Biochemist: The target is the ribosome maturation factor RimM: MAEVLVGRIGRPHGIRGEVTVEVRTDDPQARFAAGSVLFTDPAAAGPLRVEGSRMSGQIRLVAFAGVSDRDGAEALRGLRLLVDTDDLPQSQDPDEYYDHQLIGLTVRDRSGAVLGEITDVLHPPAAPVLQVGTEAGEVLVPFVAAIVPEVDVAGGFCVVDPPEGMFSPQADPDDAPDAADPG

The starting binder is a nanobody, numbered sequentially along its chain: QVQLQESGGGLVQAGGSLRLSCAASGNISSFGYLGWYRQAPGKEREFVAGIFGDGDAVYADSVKGRFTISRDNAKNTVYLQMNSLKPEDTAVYYCAVNETEAAALYGGLAYWGQGTQVTVSS

Predicted starting complex, target first:
Amino acid sequence: MAEVLVGRIGRPHGIRGEVTVEVRTDDPQARFAAGSVLFTDPAAAGPLRVEGSRMSGQIRLVAFAGVSDRDGAEALRGLRLLVDTDDLPQSQDPDEYYDHQLIGLTVRDRSGAVLGEITDVLHPPAAPVLQVGTEAGEVLVPFVAAIVPEVDVAGGFCVVDPPEGMFSPQADPDDAPDAADPG
Amino acid sequence: QVQLQESGGGLVQAGGSLRLSCAASGNISSFGYLGWYRQAPGKEREFVAGIFGDGDAVYADSVKGRFTISRDNAKNTVYLQMNSLKPEDTAVYYCAVNETEAAALYGGLAYWGQGTQVTVSS
């Protein structure tokens, strides 16, 4: 089942059926746009169609079709909101990527050499981090422009320009790796 | 009181087709959401397909392209056409409706049928 978590419903807000949503997506404006259909966990509580969404300070508020009072909003508390990956746009914003677009991409260096494949995207508080599976094990790559200058989802790859040693675990001491000579 | 009756289930070989029907004893045109859910032994009930009052249909990823939901308001009936059936589709299939466009919800906000068994042999 290819479903992606985009949020979790919190408390009712006001008397007109709005709920708070703990956002778990990099593109909440698209995911909670009016007309969006979100699946739920538990599945029998949904799907839900978004009627509208707005910000109140730092809090995302969402109204769902058919949920027009506080009692209806309370019934939704705690539901996990999911989208089907087939329903997600591929390149709606060229500077923003969903986790499912990144997972599976081939990781190349600037010369085109294949270093590995993205196996997961981690979301620590500071910035997203790509988990890259290589022959030598997993490498954690910060998802920032200085280290990942190019992402080509349609081509199935991304290009990294990482700090020296990020992808080069220590070799056998008899074969000690040379530091790249800056030329 | 709204009662729902599912029909059309049965035993079918893998790759075969079935058409499920859900007939409502009330005015189905007054419901904002109608959907199909299924439950395999030992598993939780899962969403299969749903249709909103404006005709917009949604599908679980596992059935997309194989199943089609439709409604016939004149007959107070919702249908689920199931093609290319797999053994993994074996389950009891439930119809659910809600008077609002909110999908099947907790707390008696939705009406559920008794279910119809679909068994897909390999």

How does it sit?

Structural biologist: All structures and outcomes here come from computation, not measurement. The binder's Tyr33 and Phe47 rest on target Pro47, and Tyr37 hydrogen-bonds to the backbone of target Gly46. Binder Asp54, Asp56 and Glu101 form salt bridges with target Arg49, while CDR3 lies along target Ala65 and Gly66.

Biochemist: Val58 in CDR2 contacts target Val37, and Leu105 in CDR3 grazes target Ala44 and Ala45. What does Val58Ile/Leu105Gln do to the interaction?

Structural biologist: It is predicted to loosen it greatly, and no reliable pose emerges. Crowding at 58 or polarity at 105 could be responsible.

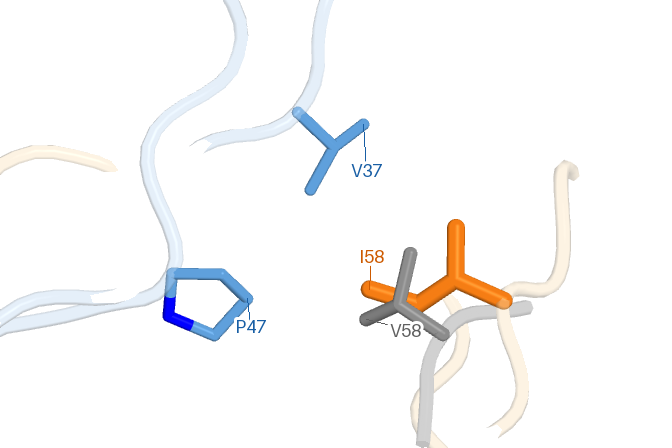
Val58Ile near target Val37 and Pro47, with the old side chain gray, the new one orange and target residues blue. The close-ups each come from a single predicted structure, whose polar contacts are dashed; the text counts only contacts that most of the models share.

Biochemist: Does Tyr33Met/Glu101Tyr/Leu105Trp make the association less stable? Besides replacing Leu105, it alters CDR1's contact with target Pro47 and Glu101's with target Arg49 and Ala65.

Structural biologist: Yes, far less stable in the prediction, with no dependable placement. An aromatic contact and a salt bridge go together, so the cause is unresolved.

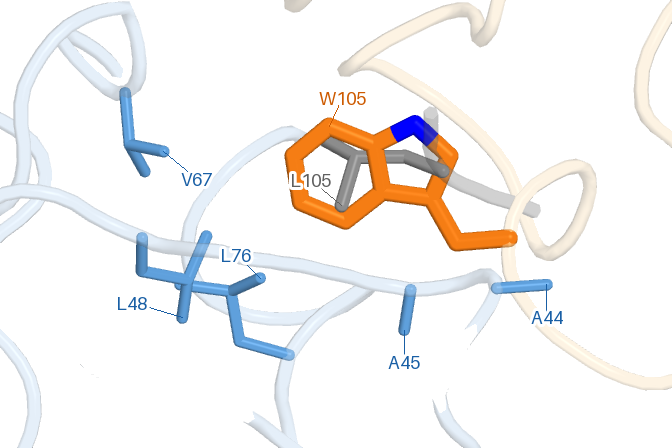
Leu105Trp near target Ala44, Ala45 and Leu76.

Biochemist: Is Tyr33Arg/Val58Ala/Tyr59Trp likely to be stickier? Tyr33 and Val58 meet target Pro47 and Val37, while CDR2's Tyr59 skims target Phe39 and Asp84.

Structural biologist: No, likely much less sticky, and the model cannot place it confidently. Arginine may cover proline poorly, and alanine may leave a gap.

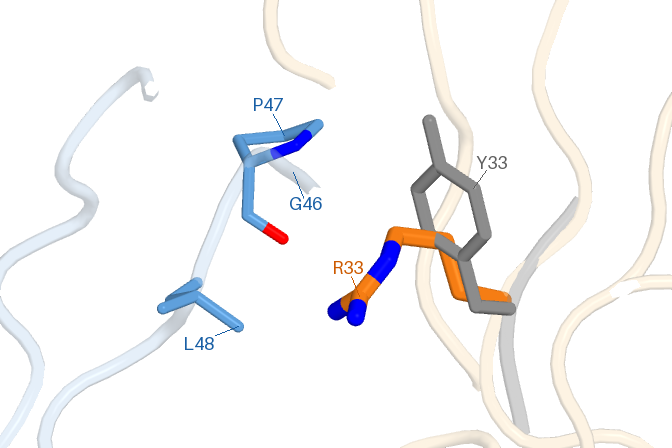
Tyr33Arg overlaid on the parent's pose, near target Gly46, Pro47 and Leu48.

Biochemist: Is Tyr33Ile/Leu109Ala better, worse or the same? Tyr33 lies on target Pro47; Leu109 in CDR3 has no consistent contact.

Structural biologist: Far worse, by prediction, again without a trustworthy pose. Aromatic rings stack well on proline, so losing that ring is a plausible cause, though Leu109 might support the loop.

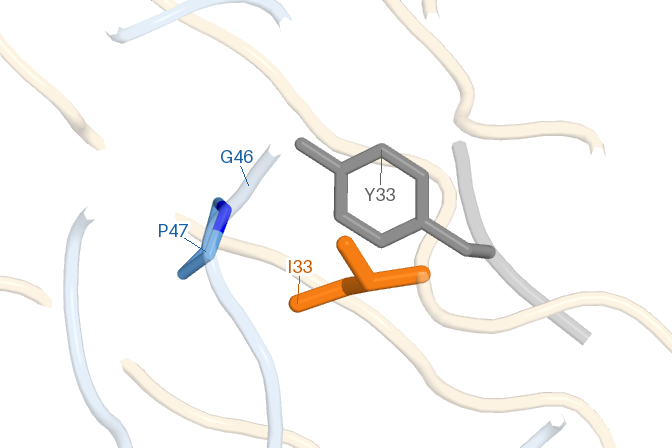
Tyr33Ile beside target Gly46 and Pro47.

Biochemist: Does Asp56Leu/Ala104Ile improve binding? Asp56 in CDR2 pairs with target Arg49, and Ala104 in CDR3 brushes target Ala45 and Gly46.

Structural biologist: Yes, predicted binding goes up, and this becomes the parent sequence. Leu56 lies against Arg49, while Ile104 reaches Ala75 and Leu76 on a target helix. Added nonpolar contact probably outweighs the lost salt bridge, though either change could lead.

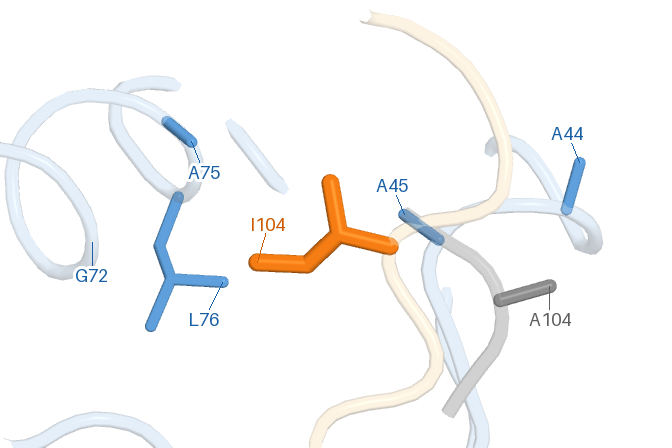
Ala104Ile among target Gly72, Ala75 and Leu76.

Biochemist: What does Phe52Trp/Asn98Ser/Leu105Pro do? Phe52 in CDR2 touches target Arg49, Asn98 in CDR3 has no regular partner, and Leu105 now contacts target Ala44, including a backbone hydrogen bond.

Structural biologist: It tightens the modelled interaction, and all three carry forward. Trp52 spans target Val37, Pro47 and Arg49, Pro105 rests on target Ala45, and Ser98 stays clear. The broader ring may help, as may a stiffer CDR3. The gain comes despite losing that hydrogen bond and Glu101's salt bridge.

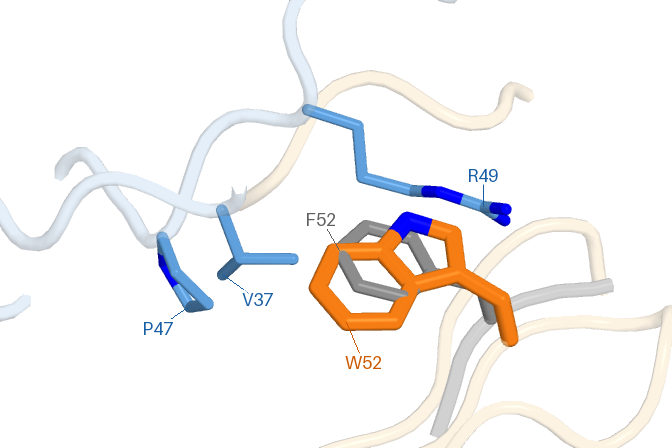
Phe52Trp with target Val37, Pro47 and Arg49.

Biochemist: Does Tyr59Asp/Ala102Asp destabilize the association? Tyr59 lightly touches target Phe39 and Asp84, and CDR3's Ala102 sits on target Gly66.

Structural biologist: Yes, the computed association is much less stable. Asp59 only grazes Phe39 and Asp102 loses its contact, while binder Glu101 and Ala103 leave target Ala65 and Gly46. New negative charges may suit this acidic target poorly.

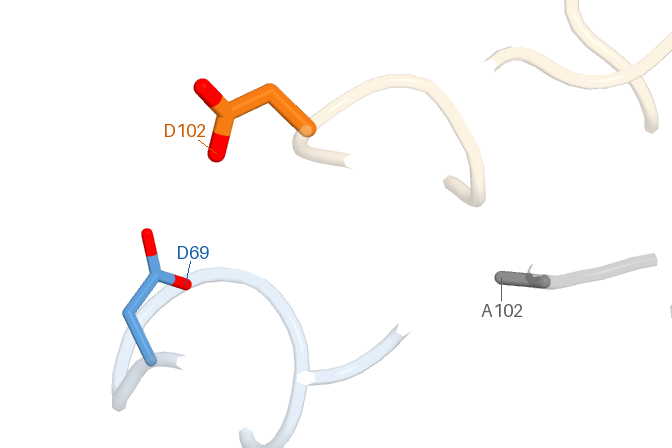
Ala102Asp near target Asp69, with the old binder overlaid on the new pose.

Biochemist: Is Val58Leu/Tyr59His/Glu101Leu likely to be stickier? Val58 meets target Val37, Tyr59 skims target Phe39 and Asp84, and Glu101 touches target Ala65.

Structural biologist: No, it is expected to be far less sticky. Leu58 touches target Val37, Phe39 and Pro47, His59 makes no lasting contact, and Leu101 keeps Ala65. The contacts don't explain the drop, and touching more residues need not mean fitting better.

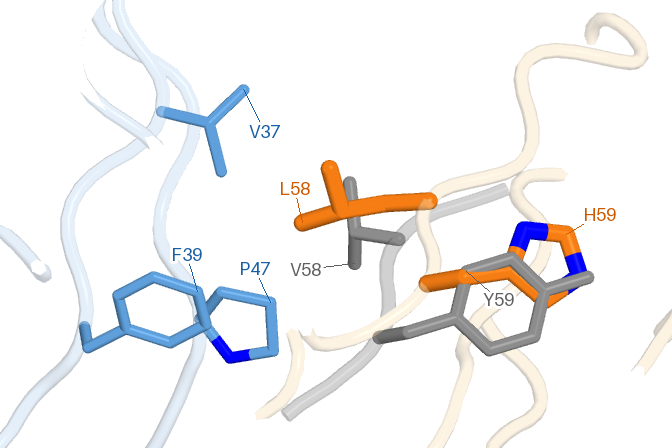
Val58Leu and Tyr59His near target Val37, Phe39 and Pro47.

Biochemist: How does Leu34Met/Ala103Leu compare with the parent sequence? Leu34 in CDR1 has no steady partner, and Ala103 in CDR3 rests on target Gly46.

Structural biologist: It is predicted to be better, and becomes the new parent sequence. Met34 stays off the target and Leu103 only brushes target Ala44, Ala45 and Gly46, but binder Ile104 gains target Gly72. The benefit may be indirect, through how CDR3 settles.

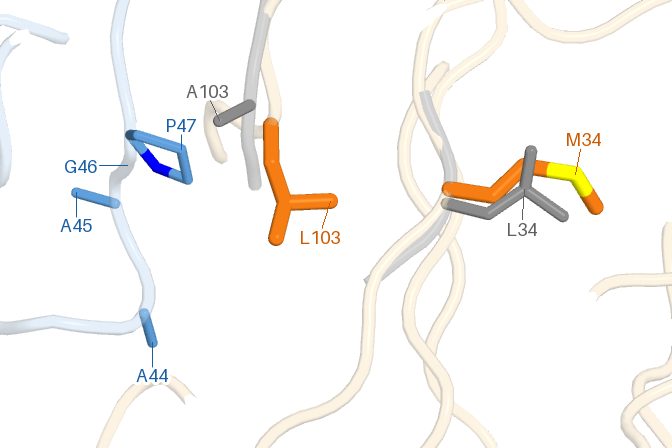
Ala103Leu and Leu34Met, with target Ala44, Ala45, Gly46 and Pro47.

Biochemist: Does Tyr33Phe/Leu56Asp/Leu103Tyr bind better? These positions touch target Pro47, Arg49 and, lightly, Ala44 through Gly46.

Structural biologist: No, predicted binding is much worse. Phe33 keeps Pro47, Tyr103 remains marginal, and both Asp56 and Glu101 regain salt bridges to Arg49. However, Ile104 loses target Gly72. Nonpolar packing seems more valuable here than extra charge pairs.

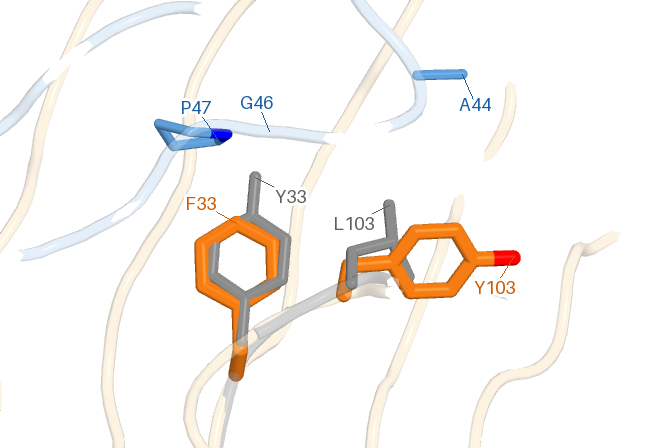
Leu103Tyr and Tyr33Phe near target Ala44, Gly46 and Pro47.

Biochemist: What does Trp52Ile/Leu56Tyr do to the interaction? Both old residues contact target Arg49, and Trp52 also covers target Val37 and Pro47.

Structural biologist: It loosens it sharply in the prediction, leaving no credible pose. Isoleucine probably cannot replace the broad ring, although tyrosine at 56 could also interfere.

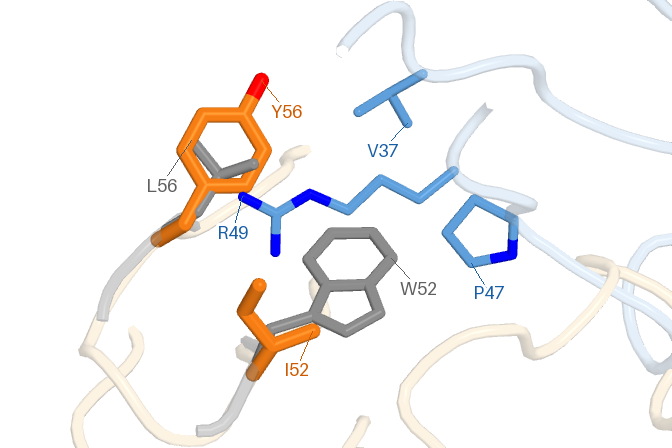
Leu56Tyr and Trp52Ile overlaid on the parent's pose, near target Val37, Pro47 and Arg49.

Biochemist: Does Met34Ser/Ala57Thr/Glu99Arg make the association less stable? That is one change per CDR, none at a steady contact.

Structural biologist: No, predicted stability is about the same, so the parent sequence stays. The new residues also remain off the target, which probably explains the tolerance.

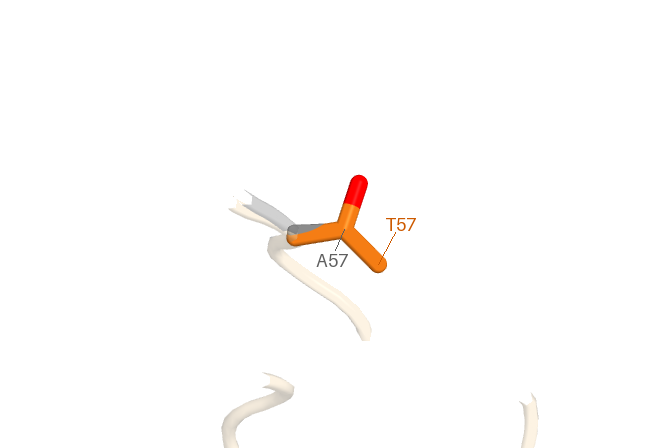
Ala57Thr, with no target residue near enough to draw.

Biochemist: Is Tyr33Phe/Ala57Arg likely to be stickier? Tyr33 sits on target Pro47, and Ala57 has no partner.

Structural biologist: No, likely unchanged, and it is not kept. Phe33 retains Pro47, while Arg57 finds no stable contact. The ring at 33 appears to matter more than its hydroxyl, which also shifts suspicion for the Tyr33Phe/Leu56Asp/Leu103Tyr loss toward positions 56 and 103.

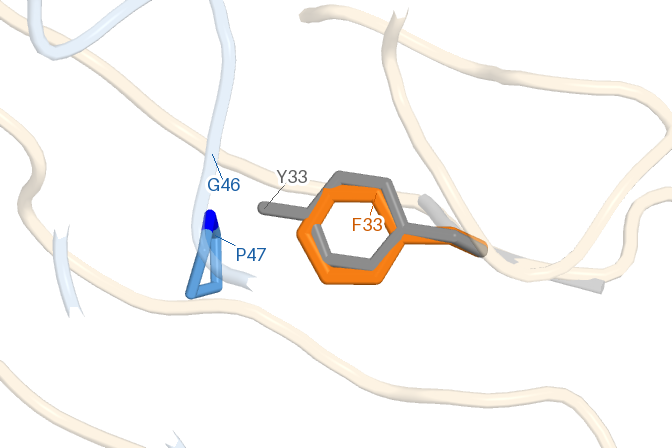
Tyr33Phe beside target Gly46 and Pro47.

Biochemist: Is Val58Thr/Ile104Val better, worse or the same? Val58 contacts target Val37, and Ile104 contacts target Gly72 and Leu76.

Structural biologist: The same, as modelled, so the parent sequence stands. Thr58 keeps Val37, while Val104 just reaches target Val67, Gly72, Ala75 and Leu76. Threonine shares valine's shape, and candidates with isoleucine, leucine or alanine there all fell, suggesting that size matters at 58.

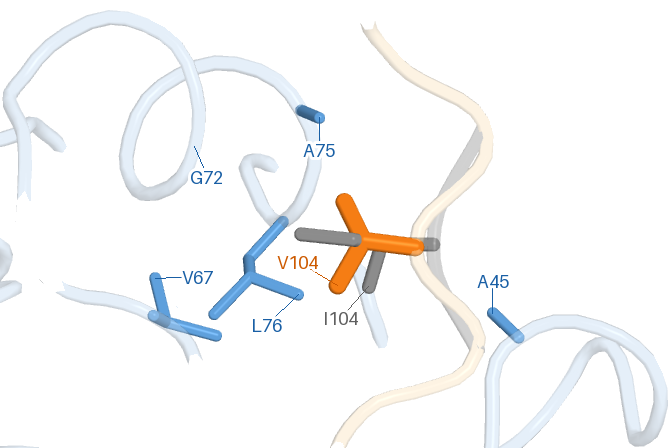
Ile104Val among target Val67, Gly72, Ala75 and Leu76.

Biochemist: Does Trp52Phe/Thr100Gly/Tyr106Phe improve binding? Trp52 spans target Val37, Pro47 and Arg49; in CDR3, Thr100 touches target Gly66, and Tyr106 target Asp71 and Gly72.

Structural biologist: No, it is predicted to bind worse. Phe52 loses Pro47, Gly100 loses Gly66, and Phe106 shifts to target Ala75. Reduced packing is a likely reason, and Glu101's returning salt bridge does not make up the difference.

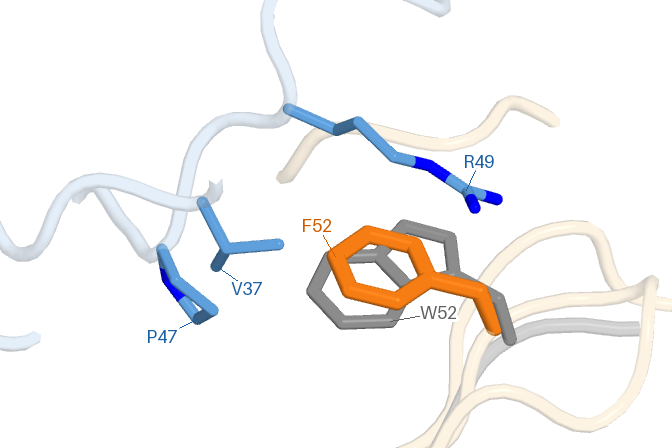
Trp52Phe with target Val37, Pro47 and Arg49.

Biochemist: What does Glu101Trp/Leu103Ala/Tyr106Trp do? Glu101 lies on target Ala65 and Gly66, Leu103 brushes target Ala44 through Gly46, and Tyr106 meets target Asp71 and Gly72.

Structural biologist: It greatly loosens the predicted interaction. Trp101 contacts target Arg49 and Ala65, and Ala103 target Gly46 and Pro47. Trp106 hardly reaches target Ala75, and Ile104 loses Gly72. Two bulky rings may unseat CDR3, though reverting 103 could contribute.

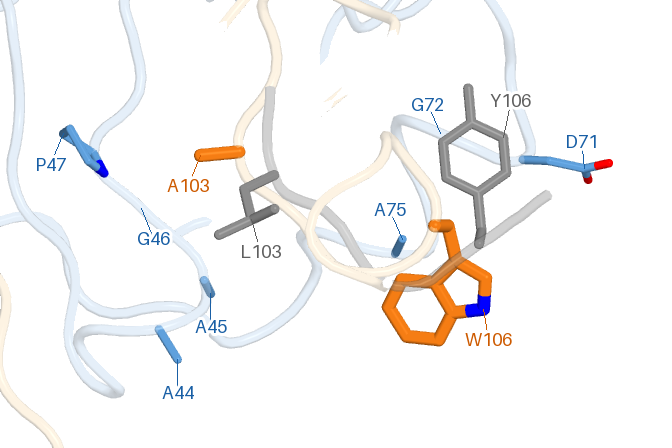
Tyr106Trp and Leu103Ala near target Gly46, Pro47, Asp71, Gly72 and Ala75.

Biochemist: Does Asp54Pro/Thr100Lys destabilize the association? Asp54 in CDR2 forms a salt bridge with target Arg49, and Thr100 touches target Gly66.

Structural biologist: Yes, it is computed to be less stable. Lys100 keeps Gly66, but Pro54 loses Arg49, as does Leu56, and Ile104 leaves target Gly72. Glu101 pairs with Arg49 but approaches the like-charged target Glu51. Disrupting CDR2's hold on the arginine seems the likelier cause.

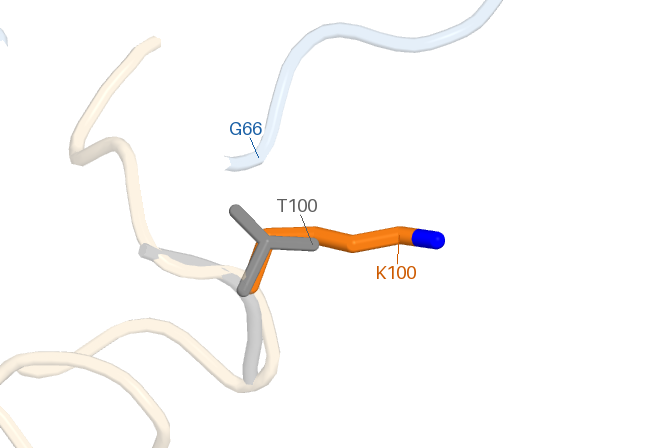
Thr100Lys beside target Gly66.

Biochemist: Is Thr100Arg/Tyr106Phe likely to be stickier? The old residues contact target Gly66, and target Asp71 and Gly72, respectively.

Structural biologist: No, likely unchanged, and it is not adopted. Arg100 keeps Gly66, although Ala102 loses it and Phe106 has no consistent contact. This tolerance suggests that the Trp52Phe/Thr100Gly/Tyr106Phe loss came mainly from 52 or 100.

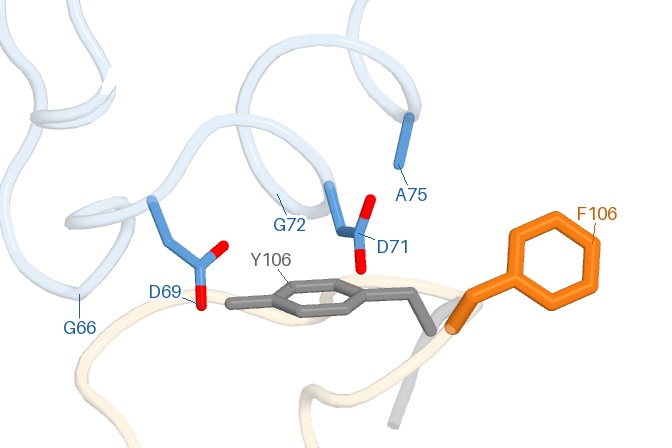
Tyr106Phe near target Asp71, Gly72 and Ala75.

Biochemist: Which design is best overall?

Structural biologist: The one carrying Leu34Met/Phe52Trp/Asp56Leu/Asn98Ser/Ala103Leu/Ala104Ile/Leu105Pro. Its interface is confidently modelled, and it is predicted to be far better than the start: QVQLQESGGGLVQAGGSLRLSCAASGNISSFGYMGWYRQAPGKEREFVAGIWGDGLAVYADSVKGRFTISRDNAKNTVYLQMNSLKPEDTAVYYCAVSETEALIPYGGLAYWGQGTQVTVSS

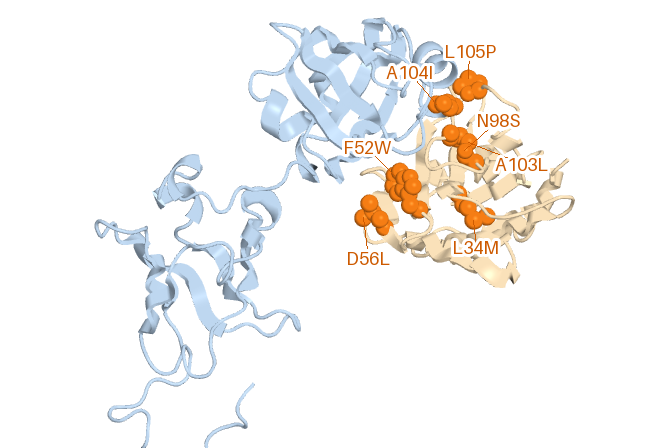
The final complex, target pale blue and binder pale orange, with changed side chains as orange spheres.

Biochemist: So what does this target want from a binder?

Structural biologist: The predictions favor aromatic cover over target Pro47: tyrosine or phenylalanine at binder 33, and tryptophan at 52, which also reaches target Val37 and Arg49. That arginine is best met by Asp54 with a nonpolar Leu56 alongside. Position 58 suits valine or threonine. Framework Tyr37, Phe47 and Trp112 contact the target at both start and finish, but were never varied.

In CDR3, the predictions favor Ala102 by target Gly66, Leu103, isoleucine or valine at 104 facing the target helix around Gly72 and Leu76, and Pro105. They disfavor losing the rings at 33 or 52, resizing 58, adding aspartates at 59 and 102, putting larger aromatics at 101, 103 or 106, and trading packing for more salt bridges to Arg49. Every candidate combines changes, so each single-position preference remains an inference.